Designing a minibinder against a CarD family regulator

How does a small protein hold on to an exposed strand flanked by both greasy and charged side chains? Backbone groups that give up water need new hydrogen bonds, and the side chains around them need compatible neighbours. That is the problem posed by our target, a CarD family transcriptional regulator from Eggerthellaceae.

The target sequence, possibly one domain of the protein: MLNFALNDIVLYGSNGVCKVDAIEERDMGTYYILRPVHKSHTKLMVPANNERLLNRIRAIPSEADAKQSIKAALSAEPCWISDANARKERAKEILESGTEYELLMLARSFYLHKQKVLEAGKKATSSDNGILRSAQERVRDEFSVVFGIEPEEVDEFIFAEA

The starting minibinder, 79 residues long: ELDAVIKLYAIDDFVYLELELGENKVLTLALPKDSSDPDDLYAMESESGNSPYAIKFFESLSEDVRKEIRELFKAFIKQ

A model of the two together, with the target as the first chain:
């Protein structure tokens, strides 16, 4: 079980990088309060006595580990899952609990597929566009914190590390 | 007691409360920001997933837990 202190920066599932903002005692239990670092108006309450839900909290990577993930992702060939339901399920798994490498590959695979579809004169599905947006936001939010840069700078930073 | 991650946020004229039991199950309730009685749950709606299951799940909670959920809406609106 991971113990958390106020002001720790953590990864929390599909909500991404969050700050441990408070610990609240309520009639219905004790809660860690997390706020996504780029969506400070959002409040997440994680029950402190539920190990399954607390185990979704993970440490952010070091700069060195993040750079290694970027290099690996940029040198690899992305794989596109043709079955729409299997693709959605895999994307959900990666957004919730994937490694930085997997998250980068997710964003890259959906981006490249979207370019291919547009070049064929077609439109990417609403579902695929949503997944791409979520993956890109997760990459930008997490890596901006890891490298101490603005989210808008992340895409350029990643390509410079290639 | 409540075996869920609670997520509160506001979009436009509504406050949303999501009950996240894990990556595959999200139950959503909503309340207008300008509700004169934030303890009145008739304005609550499920947004993601199974609307009838969200209401049924909420009604299956103890009265004390339901009261606390209403207080969370009230407190969030006031901040």
């Amino acid at each position: 079980m991971l113990n958390f202190a106020l002001n720790d920066i953590v990864l929390y599932g599909s909500n991404g990088v969050c700050k441990v903002d408070a610990i609240e005692e309520r009639d219905m239990g004790t809660y860690y309060i997390l706020r996504p670092v780029h969506k400070s108006h959002t409040k997440l309450m994680v029950p402190a006595n539920n190990e399954r839900l607390l185990n979704r909290i993970r440490a952010i990577p070091s700069e060195a580990d993040a750079k290694q993930s970027i290099k690996a992702a940029l040198s690899a060939e992305p794989c596109w899952i043709s079955d729409a339901n299997a693709r959605k399920e895999r994307a959900k798994e990666i957004l919730e609990s994937g490694t930085e490498y997997e998250l980068l590959m997710l964003a890259r695979s959906f981006y490249l597929h979207k370019q291919k579809v547009l070049e064929a004169g077609k439109k990417a599905t609403s579902s695929d566009n949503g997944i791409l947006r979520s993956a890109q936001e997760r990459v930008r939010d997490e890596f901006s914190v890891v490298f101490g840069i603005e989210p808008e700078e992340v895409d350029e930073f990643i390509f410079a590390e290639a | 007691e409540l075996d869920a991650v609670i997520k509160l946020y506001a979009i436009d004229d509504f406050v949303y409360l999501e009950l996240e039991l894990g990556e595959n199950k999200v139950l959503t309730l909503a309340l207008p920001k300008d509700s004169s009685d934030p303890d009145d749950l008739y304005a609550m709606e499920s947004e993601s997933g199974n609307s009838p299951y969200a209401i049924k799940f909420f009604e299956s909670l103890s009265e004390d837990v339901r009261k606390e959920i209403r207080e969370l809406f009230k407190a969030f609106i006031k901040q």

Nothing here is measured: structures and binding outcomes alike are computational predictions.

At the start, the binder's first strand pairs with a target strand, Ile6 and Leu8 making backbone hydrogen bonds to target Met45 and Lys43. Its second helix lies against target Arg26 and Met28. Each candidate is made from the best design so far, which we call the template.

Candidate 1. For binding to the target, Lys7 to Asp with Glu68 to Asp is predicted to be very harmful. In the template, Lys7 hydrogen-bonds to target Asn15 and rests against Thr42 and Leu44, while Glu68 forms a salt bridge with target Arg26. The variant has no reliable bound structure. Aspartate may be too short for either job, and it also reverses the charge at position 7.

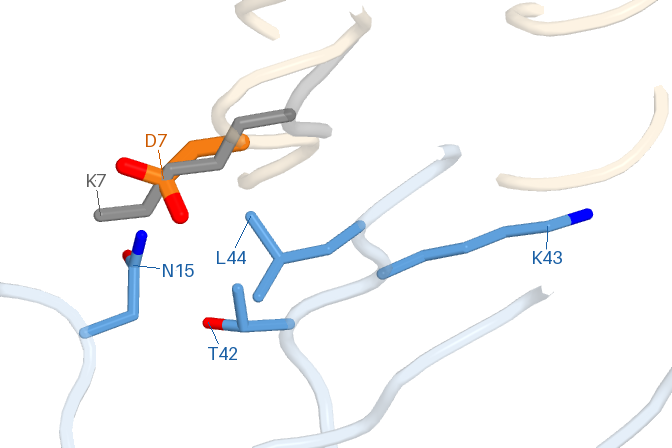
Lys7 to Asp, overlaid on the template's pose, with the old side chain gray, the new one orange, and target Asn15, Thr42, Lys43 and Leu44 blue. Each close-up shows one of several predicted models, with close polar atoms joined by dashes; the text follows the consensus of the predictions, so the two can differ.

Candidate 2. The variant with Asp3 to Thr and Asn24 to His behaves computationally as a severely compromised binder. Both sit in loops, where Asp3 hydrogen-bonds to target Asn50 and Asn24 grazes target Lys92. Disturbing the Asn50 bond is a plausible cost, but the variant's placement is too uncertain to tell.

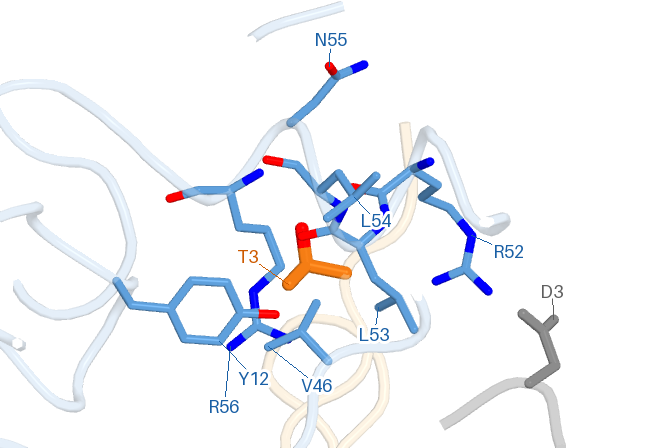
Asp3 to Thr, overlaid on the template's pose, with target Tyr12, Val46, Leu53 and Arg56.

Candidate 3. With Leu8 to Thr and Leu72 to Gln, binding is expected to deteriorate sharply. Leu8 lies along target Lys43, and Leu72, on the second helix, nestles among target Arg26, Met28 and Met45. No trustworthy complex emerges. Methionines and the carbon stems of basic residues offer nonpolar surface, which probably suits leucine better than these polar replacements.

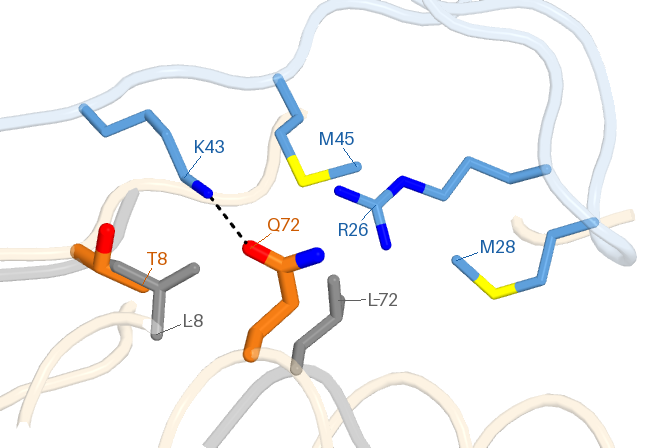
Leu72 to Gln and Leu8 to Thr, with target Arg26, Met28, Lys43 and Met45.

Candidate 4. In comparison to the template, the binder carrying Leu2 to Val and Leu8 to Asp shows a large predicted loss of affinity. Leu2 only brushes target Met28 and Tyr31, whereas Leu8 belongs to the paired strand. Aspartate might seem a good partner for target Lys43, but it favors strands poorly and removes nonpolar surface. That explanation is tentative, since the variant cannot be placed reliably.

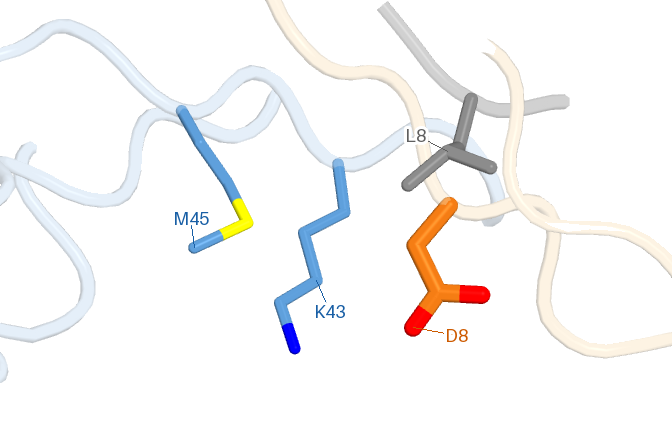
Leu8 to Asp, with target Lys43 and Met45.

Candidate 5. For binding, Glu1 to Met with Leu21 to Phe is predicted to be harmful. The backbone hydrogen bond from Glu1 to target Met28 gives way to glancing contacts with Met28 and Asn49. Position 21, on the second strand, has no stable target contact before or after, so any effect there is presumably indirect.

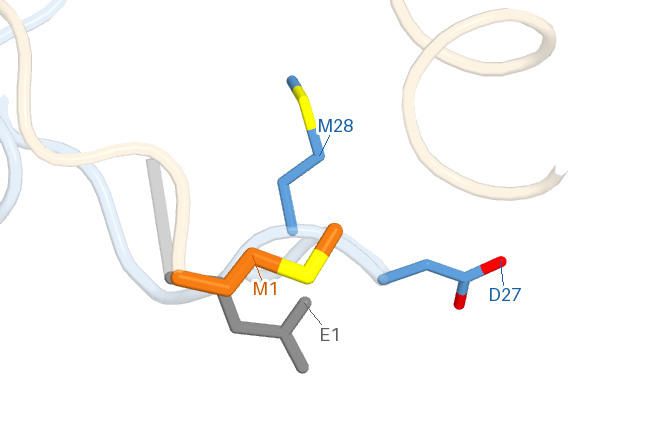
Glu1 to Met, with target Asp27 and Met28.

Candidate 6. The variant with Glu1 to Gly and Gln79 to Glu is modelled as an improved binder. Gln79 scarcely reaches target Arg35, but Glu79 forms salt bridges with both Arg35 and Lys43. Gly1 gives up the backbone bond to target Met28. Elsewhere, binder Leu2 and Ala10 gain backbone hydrogen bonds to target Tyr31 and His41, and binder Phe76 settles against target Lys43. The new charge pairing is an attractive explanation, though neither mutation is tested alone. This becomes the template.

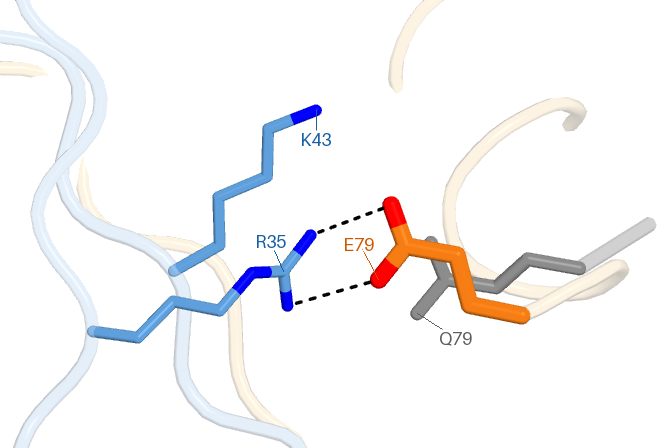
Gln79 to Glu, with target Arg35 and Lys43.

Candidate 7. With Val5 to Leu and Leu41 to Ile, binding is expected to improve. In the loop before the first strand, Val5 touches target Tyr12 and Leu53. The longer leucine keeps both and adds target Val46, perhaps filling this hydrophobic patch better. Binder position 41 makes no lasting target contact either way. Both mutations carry forward.

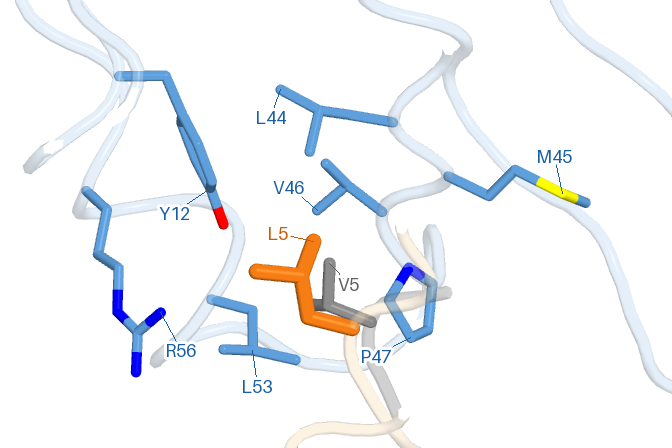
Val5 to Leu, with target Tyr12, Val46, Leu53 and their neighbours.

Candidate 8. Compared with the template, the binder carrying Asp3 to Glu and Glu23 to Gly shows a loss of predicted affinity. Asp3 both hydrogen-bonds to and rests against target Asn50. Glu3 leans on target Asn49 instead and holds Asn50 through a backbone bond, suggesting that its extra carbon spoils the fit. Gly23 gains only faint contact with target Arg56 and may loosen its loop.

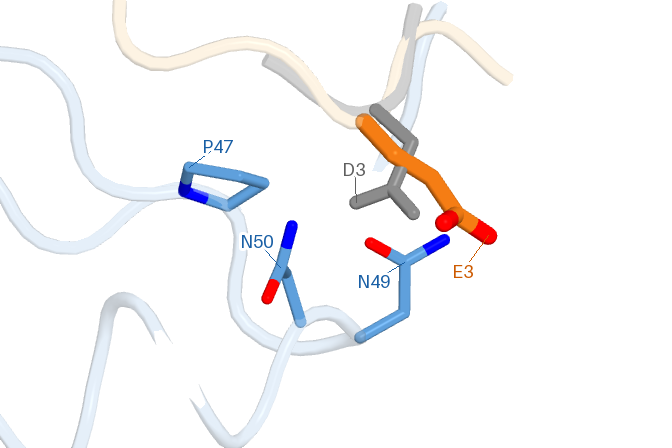
Asp3 to Glu, with target Pro47, Asn49 and Asn50.

Candidate 9. For binding, Leu5 to Val with Glu79 to Tyr is predicted to be very harmful. Valine gives back the contact with target Val46, and neutral tyrosine cannot form the salt bridges to target Arg35 and Lys43. Binder Leu2 also loses its packing against target Met28, and Phe76 loses its backbone bond to target His41 and contact with Thr42. Both ends of the binder seem to lose grip together.

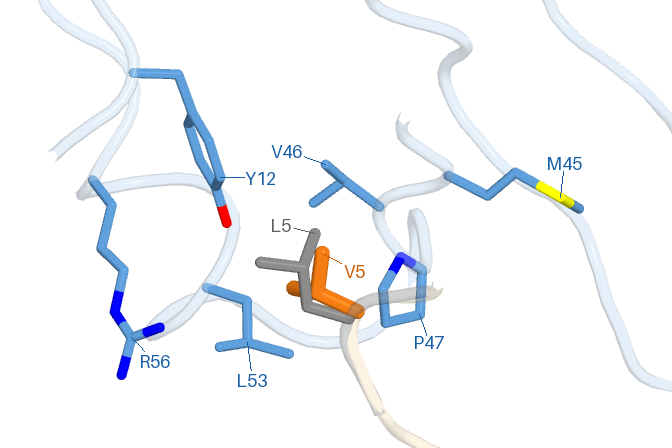
Leu5 to Val, with target Tyr12, Val46, Leu53 and their neighbours.

Candidate 10. The variant with Lys7 to Asn and Glu79 to Asp behaves computationally as a severely compromised binder. Its bound arrangement is unresolved, but both side chains are shorter. Asparagine may fail to reach target Asn15 while covering Thr42 and Leu44 as lysine does. Aspartate keeps the charge, yet may not span target Arg35 and Lys43.

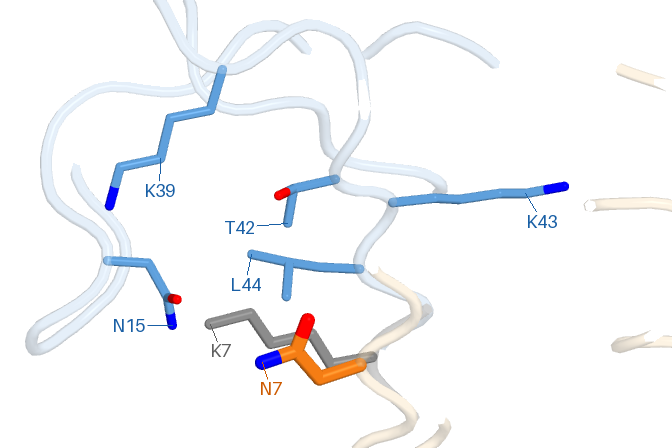
Lys7 to Asn, with target Asn15, Lys39, Thr42, Lys43 and Leu44.

Candidate 11. With Ala4 to Phe and Leu5 to Met, binding is expected to persist essentially unchanged. Despite its size, Phe4 only skims target Tyr31, Met45, Pro47 and Leu53, as alanine does. Met5 keeps target Tyr12 and trades Val46 and Leu53 for Leu44, while binder Asp3 gains a backbone bond to target Asn50. This loop appears to accept several hydrophobic arrangements. The template stays.

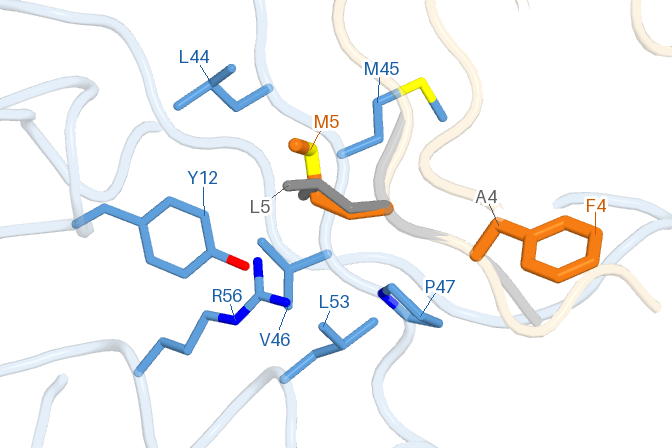
Leu5 to Met and Ala4 to Phe, with target Tyr12, Leu44, Val46, Pro47 and Leu53.

Candidate 12. Compared with the template, the binder carrying Ala4 to Val and Glu63 to Asp shows a gain in predicted affinity. Val4 makes the same light contacts as alanine, and position 63, on the second helix, has no persistent target partner in either form. Binder Leu5 loses target Leu53, and Asp3 gains the backbone bond to target Asn50 that brought no net benefit in the previous candidate. The contacts do not explain this gain. Both mutations enter the template.

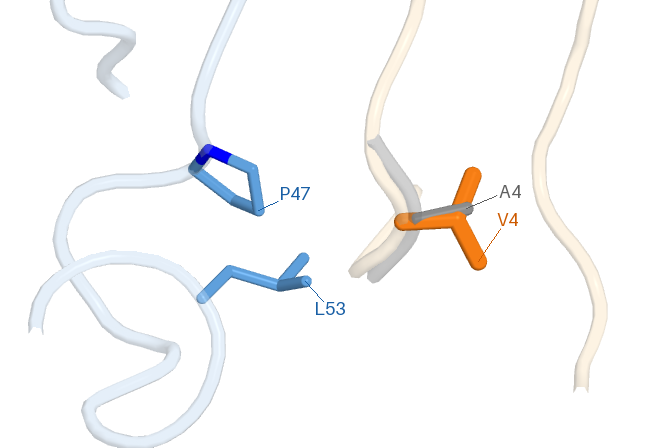
Ala4 to Val, with target Pro47 and Leu53.

Candidate 13. For binding, Glu20 to Gln with Glu79 to Arg is predicted to be very harmful. On the second strand, Glu20's salt bridge to target Arg56 dwindles to marginal contact with Arg56 and Leu53. Arg79 replaces two salt bridges with a positive charge beside target Arg35. Binder Lys7 also loses its bond to target Asn15, and Ala10 its packing against target His41. Lost attraction and new repulsion probably both contribute.

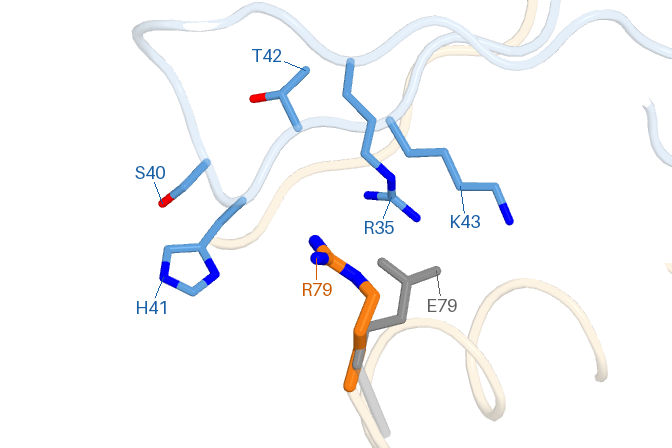
Glu79 to Arg, with target Arg35, His41 and Lys43.

Candidate 14. The variant with Glu68 to Met and Phe76 to Leu is modelled as a far weaker binder. Both lie on the second helix. Methionine cannot form Glu68's salt bridge to target Arg26, and leucine offers less surface than the ring lying across target His41, Thr42 and Lys43. Without a dependable complex, either remains a possible cause.

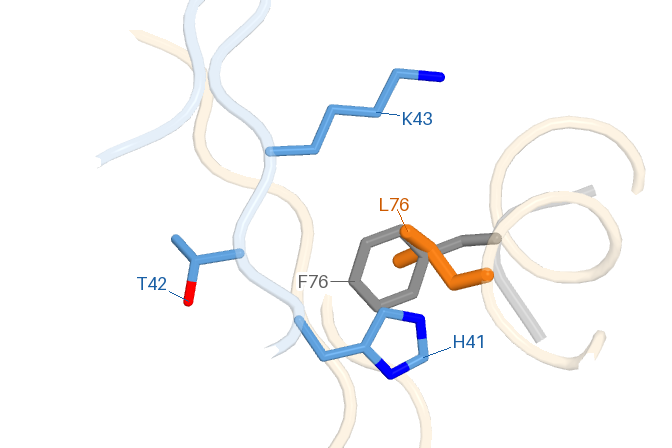
Phe76 to Leu, overlaid on the template's pose, with target His41, Thr42 and Lys43.

Candidate 15. With Leu8 to His and Glu68 to Trp, binding is expected to deteriorate sharply. His8 keeps the backbone bond to target Lys43 but shifts its packing to Met45. Trp68 touches target Arg26, Met28 and Tyr31 at the price of the salt bridge. Binder Leu5 regains target Leu53, but Asp3 loses its packing against target Asn50, and Ala10 its backbone bond to target His41. Added bulk apparently cannot make up for these losses.

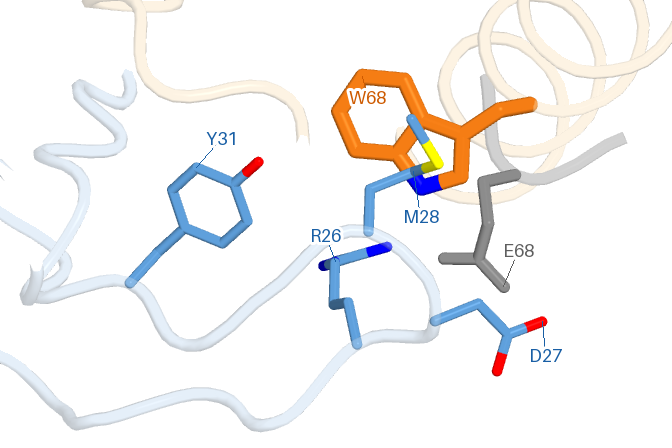
Glu68 to Trp, with target Arg26, Asp27, Met28 and Tyr31.

The best design overall is candidate 12, predicted to bind far better than the start, with a confidently modelled interface. It carries Glu1 to Gly, Ala4 to Val, Val5 to Leu, Leu41 to Ile, Glu63 to Asp and Gln79 to Glu.

Its sequence: GLDVLIKLYAIDDFVYLELELGENKVLTLALPKDSSDPDDIYAMESESGNSPYAIKFFESLSDDVRKEIRELFKAFIKE

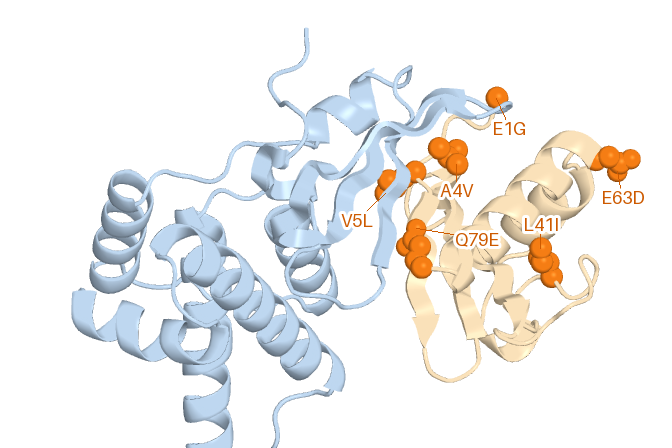
The final complex, with the target pale blue, the binder pale orange, and side chains that differ from the start as orange spheres.

So what does this target want? Because mutations come in pairs, preferences at single positions are inferences. The predictions favor a strand whose Ile6, Leu8 and Ala10 pair with the backbone of target Met45, Lys43 and His41, with a long Lys7 reaching target Asn15 and a short Asp3 holding target Asn50. They favor hydrophobic support from Leu5 against target Tyr12 and Val46, Leu72 against target Met28 and Met45, and aromatic Phe76 across target His41 to Lys43. Around this core, they favor glutamates: binder position 20 for target Arg56, 68 for Arg26, and 79 for Arg35 and Lys43. They argue against shortening, neutralizing or reversing those charged side chains, and against putting polar residues in place of binder Leu8 or Leu72.